Designing an antibody Fv against a TrmB family transcriptional regulator

The target was a TrmB family transcriptional regulator from Eubacteriales, or possibly one domain of it: MKAQFITAEEVQDVLGVSRSKAYQIVQGMNRELKAQGFITISGKCPIAYFRKKFYGLEFDQNDRITPAPCSA

The starting Fv had these heavy and light chains: VH: EVQLQQSGAELARPGASVKLSCKASGYTFDDFIMQWVKQRPGQGLEWIGAIDPDDGETRYIQNFKGKATLTADKSSSTAYMQLSSLASEDSAVYYCARTDYSNFLLALAYWGQGTSVTVSS VL: DIVMTQSPASLSMAIGEKVTIRCITSTDIKSDLNWYQQKPGEPPKLLISEASKLQPGVPSRFSSSGYGTDFVFTIENMLSEDVADYYCLQTYQGPLTFGGGTKLEIK

Folding the sequences together gives this model.
């Protein structure tokens, strides 16, 4: 099944940001979608929208985001 | 597999109300927005509105505010649309459709079979 | 609301010919355009999303391109099973809006 959403935990892993920052990113994307006239689902963001915002991320065969190896 | 099973045809008089149903299966009902679309005989497709089944949040296109009321029952995995104050222009086929979030676009990928509503005097 | 102008409204084509349908939008929608096929008595079927992404199981003779406000949908080598109504849909901004449709018939 192709992935439908990205969670704050997945954002934290993929972007290497704090838990608090990952939640702010998801909330911010959902605010943008609501301003565009769409209904959003609390706590997660459409994965297609996340892909548009974060160019160059790798995805697996089910369109799930693969965390980049952490060097930090 | 995702399936949307809609209720049977409705015949109604002008001024009456009808309540259409859309029973979902093959996915977690609360996790996806349900959309509704109208198609008059020989005419194109017209978006009506959408509902979040989890909290009942709705959006409507202006023309359907006051005409359509969207609700959902999580325990039965069923979305509903009530059409009020029926008139001849409400005679149409009405579809429910589920939003797909896996594409780069918020596409209507899964559709019910449609419910025909006929308003006659 | 974003206005979708779809042309032609109807089209008669012979088997094997190329079908071209256009969708013009009133504002820039980037690539957030979808194409649907609807056969008589059936619900619409999603063929193409994000202007050019072919859905699984859709034959390769279907294609689409475009960006911004001008989009083109193409069927190479029309077959009798392609007789249907076709619609574009923008998903850039709510409320969602459809083009007026194109009725495709065999000549």
């Amino acid at each position: 099944m192709k992935a439908q959403f990205i969670t704050a935990e997945e954002v934290q892993d993929v972007l290497g940001v704090s838990r608090s920052k990952a939640y702010q990113i998801v909330q911010g994307m959902n605010r943008e979608l609501k301003a565009q006239g769409f209904i959003t689902i609390s706590g997660k963001c459409p994965i297609a929208y996340f892909r548009k915002k974060f160019y160059g991320l790798e995805f697996d065969q089910n369109d799930r985001i693969t965390p980049a190896p952490c060097s930090a | 597999e995702v399936q949307l099973q809609q209720s049977g045809a409705e015949l109604a008089r002008p001024g009456a109300s009808v309540k259409l149903s859309c029973k979902a299966s093959g996915y977690t009902f609360d996790d996806f927005i349900m959309q509704w679309v109208k198609q008059r005989p020989g005419q194109g497709l017209e978006w009506i509105g959408a509902i979040d089944p989890d909290d009942g949040e709705t959006r409507y296109i202006q023309n359907f505010k006051g005409k359509a009321t969207l609700t959902a029952d999580k325990s039965s995995s069923t979305a509903y649309m009530q059409l009020s104050s029926l008139a001849s222009e409400d005679s149409a086929v009405y579809y429910c459709a589920r939003t797909d979030y896996s594409n780069f676009l918020l596409a209507l990928a899964y559709w019910g079979q449609g419910t025909s509503v006929t308003v006659s005097s | 609301d974003i206005v979708m102008t779809q042309s032609p409204a109807s089209l008669s084509m012979a088997i094997g010919e190329k079908v071209t349908i256009r969708c013009i939008t009133s504002t820039d929608i980037k690539s957030d355009l979808n194409w649907y096929q609807q056969k008589p008595g059936e619900p619409p079927k999603l063929l193409i999303s994000e202007a050019s992404k072919l859905q699984p199981g859709v034959p390769s003779r279907f294609s689409s391109s475009g960006y911004g406000t001008d989009f083109v949908f193409t069927i190479e080598n029309m077959l009798s099973e392609d007789v249907a109504d076709y619609y574009c849909l923008q998903t850039y901004q709510g409320p969602l809006t459809f083009g007026g449709g194109t009725k495709l018939e065999i000549k």

The site combined helical residues (K34, Q36, I47, A48, R51, K52), strand residues (F5, K44, P46) and loops (K2 to Q4, G37 to I39, I41, F59, D63). Antibody residues are always marked heavy or light, and unmarked residues belong to the target. Numbering is sequential along each chain and follows no antibody scheme. None of these antibodies was made or assayed, so all structures and outcomes are predictions. The starting design, which had no reliable placement on the target, served as the first lead.

Variant 1. Heavy N103R, in CDR-H3, ranked about the same as the start and was not kept. Neither the short amide nor the long, positive side chain gave a dependable binding mode, so contacts could not be compared.

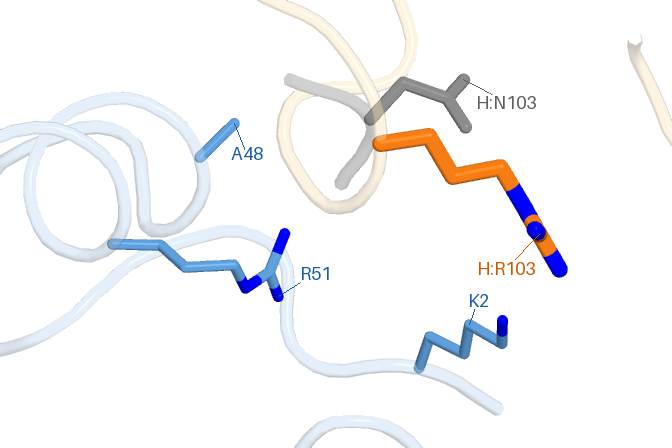
Heavy N103R is shown with target K2, A48 and R51, with the old side chain gray, the new one orange and the target residues blue. Throughout, dashed lines are the polar contacts of just the one model drawn; a bond that most other predictions lack is treated as absent in the text.

Variant 2. Light D32E, in CDR-L1, ranked worse and was dropped. The mutation lengthened an acidic side chain by one carbon, but with the placement still uncertain, contacts offered no explanation.

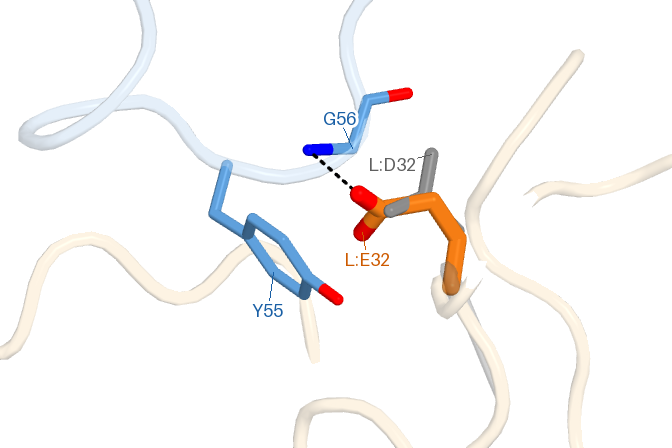
Light D32E is shown with target Y55 and G56, with the old binder laid onto the new pose.

Variant 3. Heavy D52S, in CDR-H2, ranked better and became the current lead. The antibody now had a defined position, with the serine just reaching target I39 and I41. A carboxylate is costly to strip of water beside hydrophobic residues, so the benefit probably came more from removing the charge than from the serine's faint contacts.

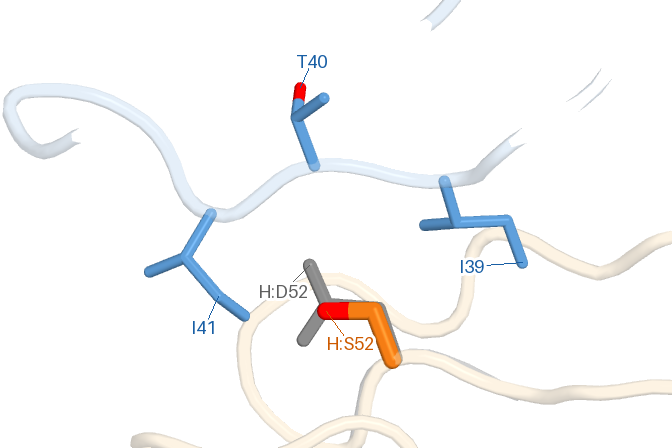
Heavy D52S is shown with target I39, T40 and I41.

Variant 4. With heavy I51P, next door in CDR-H2, the design ranked far worse than the current lead. The isoleucine had only grazed target I39, yet the variant lost its defined placement. Proline restricts the backbone and lacks an amide hydrogen, so it may have distorted the loop's support.

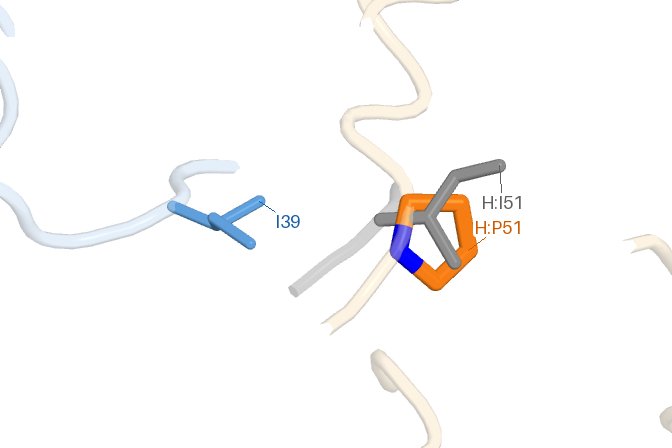
Heavy I51P is shown with target I39.

Variant 5. Heavy D31N, in CDR-H1, left the ranking essentially unchanged and was not adopted. A salt bridge to target K44 became a hydrogen bond, suggesting that a neutral polar partner could serve this lysine about as well as an acid.

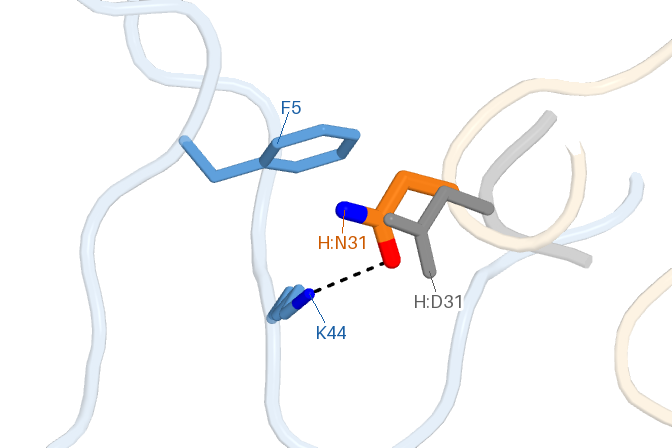
Heavy D31N is shown with target F5 and K44.

Variant 6. Heavy T99M and heavy N103R in CDR-H3, combined with light D32E, ranked far better, and all three were carried forward. Heavy N103 had rested against target K2, whereas the arginine lay against F59 and D63, formed a salt bridge with D63 and made a backbone hydrogen bond to R51. Heavy M99 only brushed Q4, as the threonine had, and light E32 retained the salt bridge to K52. The rest of CDR-H3 also changed partners. Heavy R98 gained a hydrogen bond to Q4, heavy Y101 a main-chain bond with I47, and heavy F104 packing against R51, while heavy S102 lost K2 and R51 and heavy L105 left Y49. The arginine's new contacts were a plausible source of the gain, but no mutation was isolated here. Two of them had not helped singly in the starting design, so a mutation's value may depend on its background.

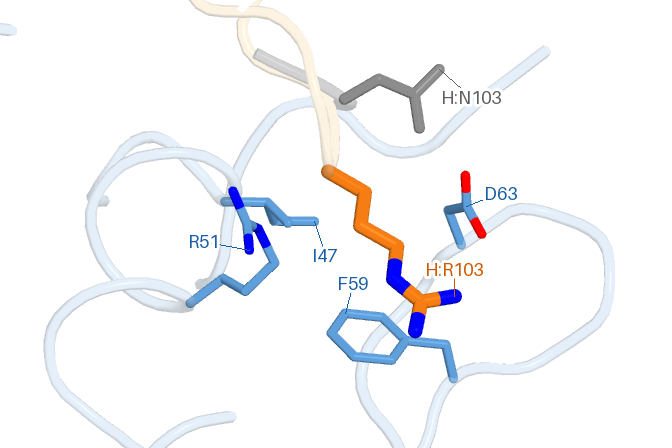
Heavy N103R is shown with target I47, R51, F59 and D63, with the old binder laid onto the new pose.

Variant 7. Heavy S52N ranked level with the current lead, and serine stayed. The asparagine skimmed target I39 and T40 instead of I39 and I41. Since it resembles aspartate without the charge, this supported the idea that charge had been the original liability.

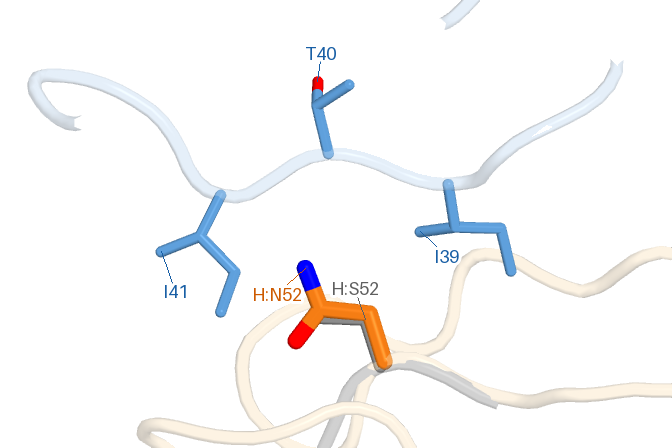
Heavy S52N is shown with target I39, T40 and I41.

Variant 8. Together, heavy R59G, heavy Y101I and light G94V ranked far worse, and no trustworthy placement remained. In the current lead, heavy R59 of CDR-H2 hydrogen-bonded to the backbone of target G37 and F38 and lay against G37 and I39. Heavy Y101 of CDR-H3 packed against Q4, F5 and P46, while its backbone bonded to Q4 and the main chain of I47 and A48. Light G94 of CDR-L3 shared a main-chain bond with Q36. Removing the arginine side chain, losing the aromatic ring or crowding the glycine position could each have hurt, but their effects could not be separated.

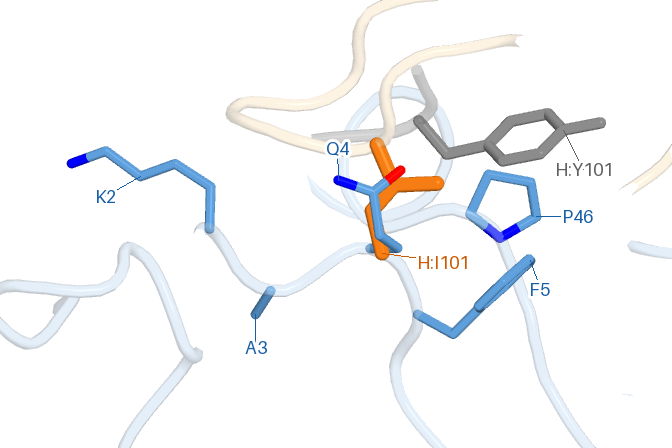
Heavy Y101I is shown with target K2, A3, Q4, F5 and P46, with the variant laid onto the earlier design's pose.

Variant 9. Heavy F32W, in CDR-H1, ranked far worse. Both rings packed against target Q4 and F5, but heavy R98 lost its hydrogen bond to Q4. The larger indole may have disturbed a closely fitted region around that glutamine.

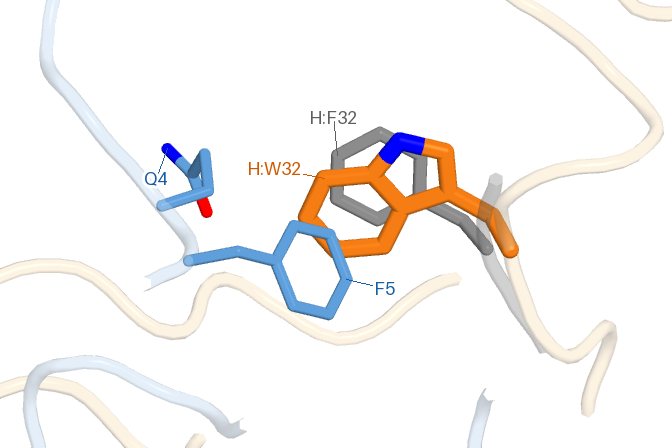
Heavy F32W is shown with target Q4 and F5.

Variant 10. Heavy D31E made no real difference to the ranking, so aspartate remained. The longer acid kept the salt bridge to target K44, whose flexible side chain could presumably accommodate either length.

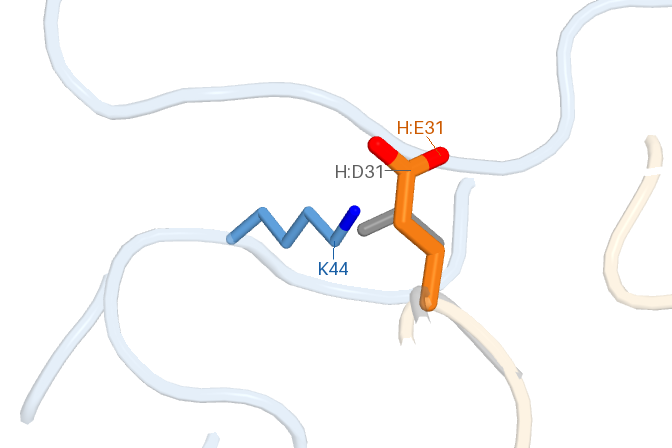
Heavy D31E is shown with target K44.

Variant 11. The combination of heavy R98K, heavy R103N and light T91I ranked far worse. In CDR-H3, the lysine scarcely reached target Q4, where arginine had made a hydrogen bond. Heavy N103 hydrogen-bonded to R51 and D63 but gave up the salt bridge and the packing against F59 and D63. Light I91, in CDR-L3, touched F38 as faintly as threonine had. Target R51 also lost heavy F104 and its salt bridge with light E50, and heavy Y101 lost its bond with I47. New packing of heavy S102 against K2, heavy L105 against Y49 and heavy L106 against F38 apparently did not compensate. The loop partly resumed its contacts from before variant 6, though no single mutation could be blamed.

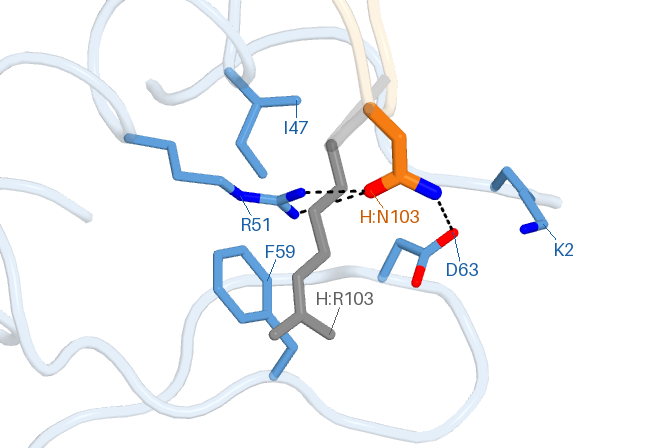
Heavy R103N is shown with target K2, I47, R51, F59 and D63.

Variant 12. Heavy M99E ranked worse than the current lead. Both side chains made only marginal contact with target Q4, and the differences lay elsewhere. Heavy Y101 lost its bond with I47, and heavy R103 its packing against F59 and D63, although heavy S102 regained K2 and R51 and heavy D31 settled against K44. The new charge probably acted indirectly, by reshaping CDR-H3.

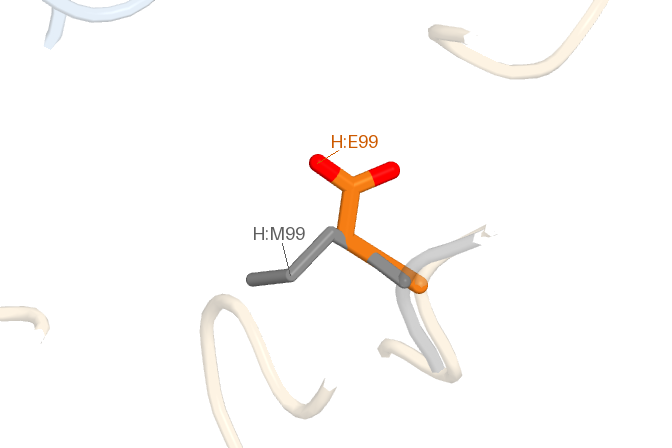
Heavy M99E is shown with no target residue close enough to draw.

Variant 13. Heavy I51P, now made in the newer lead, again ranked far worse. As before, a glancing contact with target I39 gave way to an uncertain placement of the whole antibody, strengthening the inference that the isoleucine's role was structural.

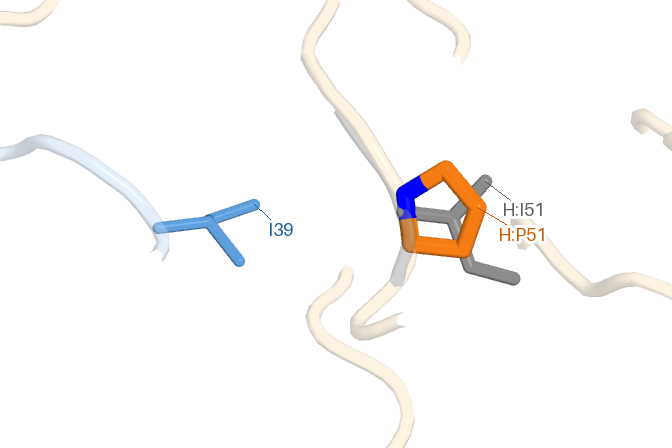
Heavy I51P is shown with target I39.

Variant 14. Heavy L105A, in CDR-H3, ranked better and became the current lead. The leucine had no persistent target contact, and the alanine just touched A48. Elsewhere, heavy D31 gained packing against K44 and light Y92 a backbone hydrogen bond to Q36. Trimming unused bulk may have let the other loops sit closer.

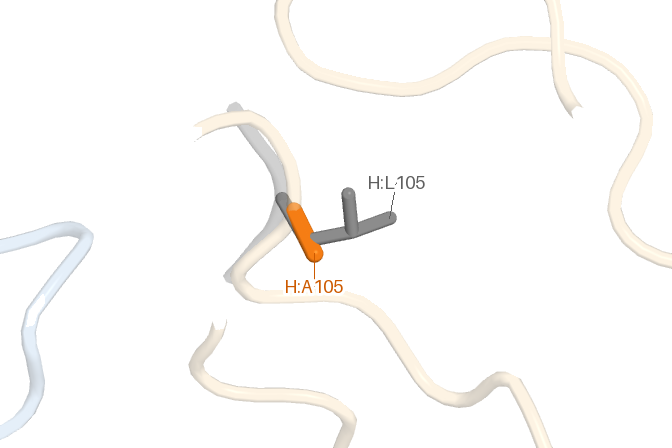
Heavy L105A is shown with no target residue close enough to draw.

Variant 15. Heavy E57D, in CDR-H2, ranked on a par with the current lead and was not retained. The shorter acid kept only slight contact with target I39, and light Y92 lost its bond to Q36. Neither interaction therefore seemed decisive, which cautioned against crediting the previous gain to that bond alone.

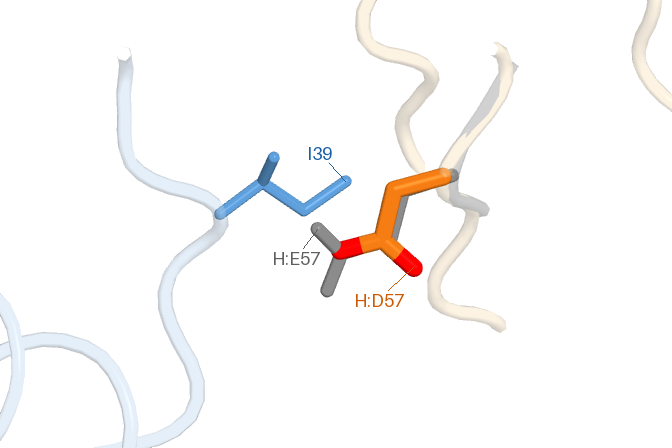
Heavy E57D is shown with target I39.

Variant 16. With heavy R103Y, the design ranked worse. Tyrosine packed against target I47, R51, F59 and D63 and made backbone hydrogen bonds to R51 and D63, but it could not form the salt bridge. Pairing with the charge of D63 appeared to matter more than broader contact.

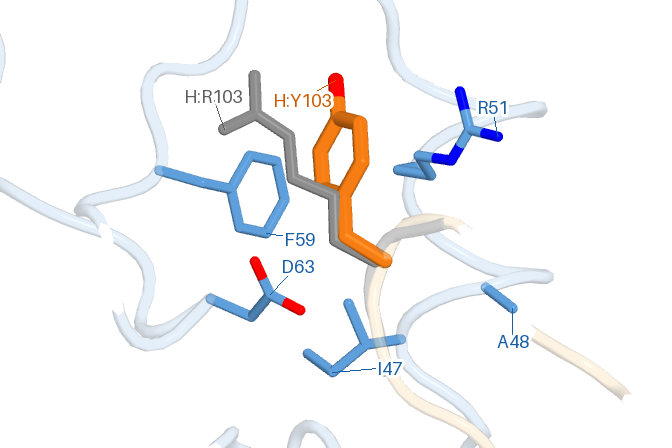
Heavy R103Y is shown with target I47, A48, R51, F59 and D63.

The best design was variant 14, which ranked far better than the start and had a confidently predicted interface. It carried heavy D52S, heavy T99M, heavy N103R, heavy L105A and light D32E: VH: EVQLQQSGAELARPGASVKLSCKASGYTFDDFIMQWVKQRPGQGLEWIGAISPDDGETRYIQNFKGKATLTADKSSSTAYMQLSSLASEDSAVYYCARMDYSRFALALAYWGQGTSVTVSS VL: DIVMTQSPASLSMAIGEKVTIRCITSTDIKSELNWYQQKPGEPPKLLISEASKLQPGVPSRFSSSGYGTDFVFTIENMLSEDVADYYCLQTYQGPLTFGGGTKLEIK

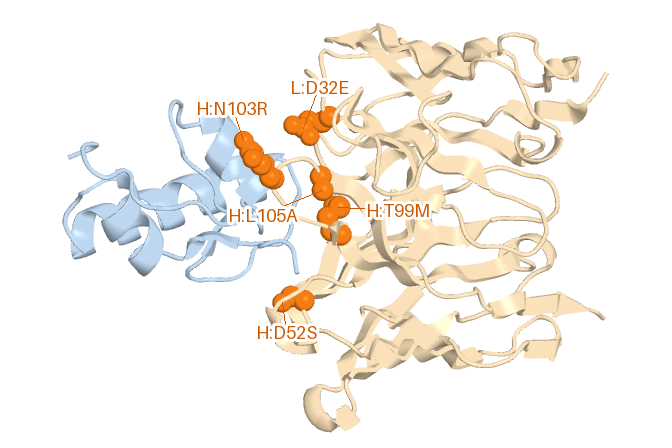
The final complex is shown with the target pale blue, the binder pale orange and the side chains that differ from the start as orange spheres.

For this target, the predictions favored an interface centered on CDR-H3. Aromatic heavy Y101 and heavy F32 covered target Q4 and F5, heavy R98 and heavy D100 hydrogen-bonded to Q4, and the backbone of heavy Y101 paired with I47 and A48. A long, positive side chain at heavy 103 suited F59 and D63, with heavy F104 against R51. Acids at heavy 31, light 32 and light 50 met K44, K52 and R51 respectively, although heavy 31 also accepted an amide. Heavy I33, heavy E57 and heavy R59 surrounded I39, while light Y92 to G94 held Q36 and light L96 met F38. Many of these positions were never varied alone, so their roles rested on modelled contacts.

Around those contacts, the predictions favored a small, neutral polar residue at heavy 52, methionine over glutamate at heavy 99, and alanine over leucine at heavy 105. They argued against proline at heavy 51, aspartate at heavy 52, tryptophan at heavy 32, and trading the charge at heavy 103 for tyrosine's wider packing.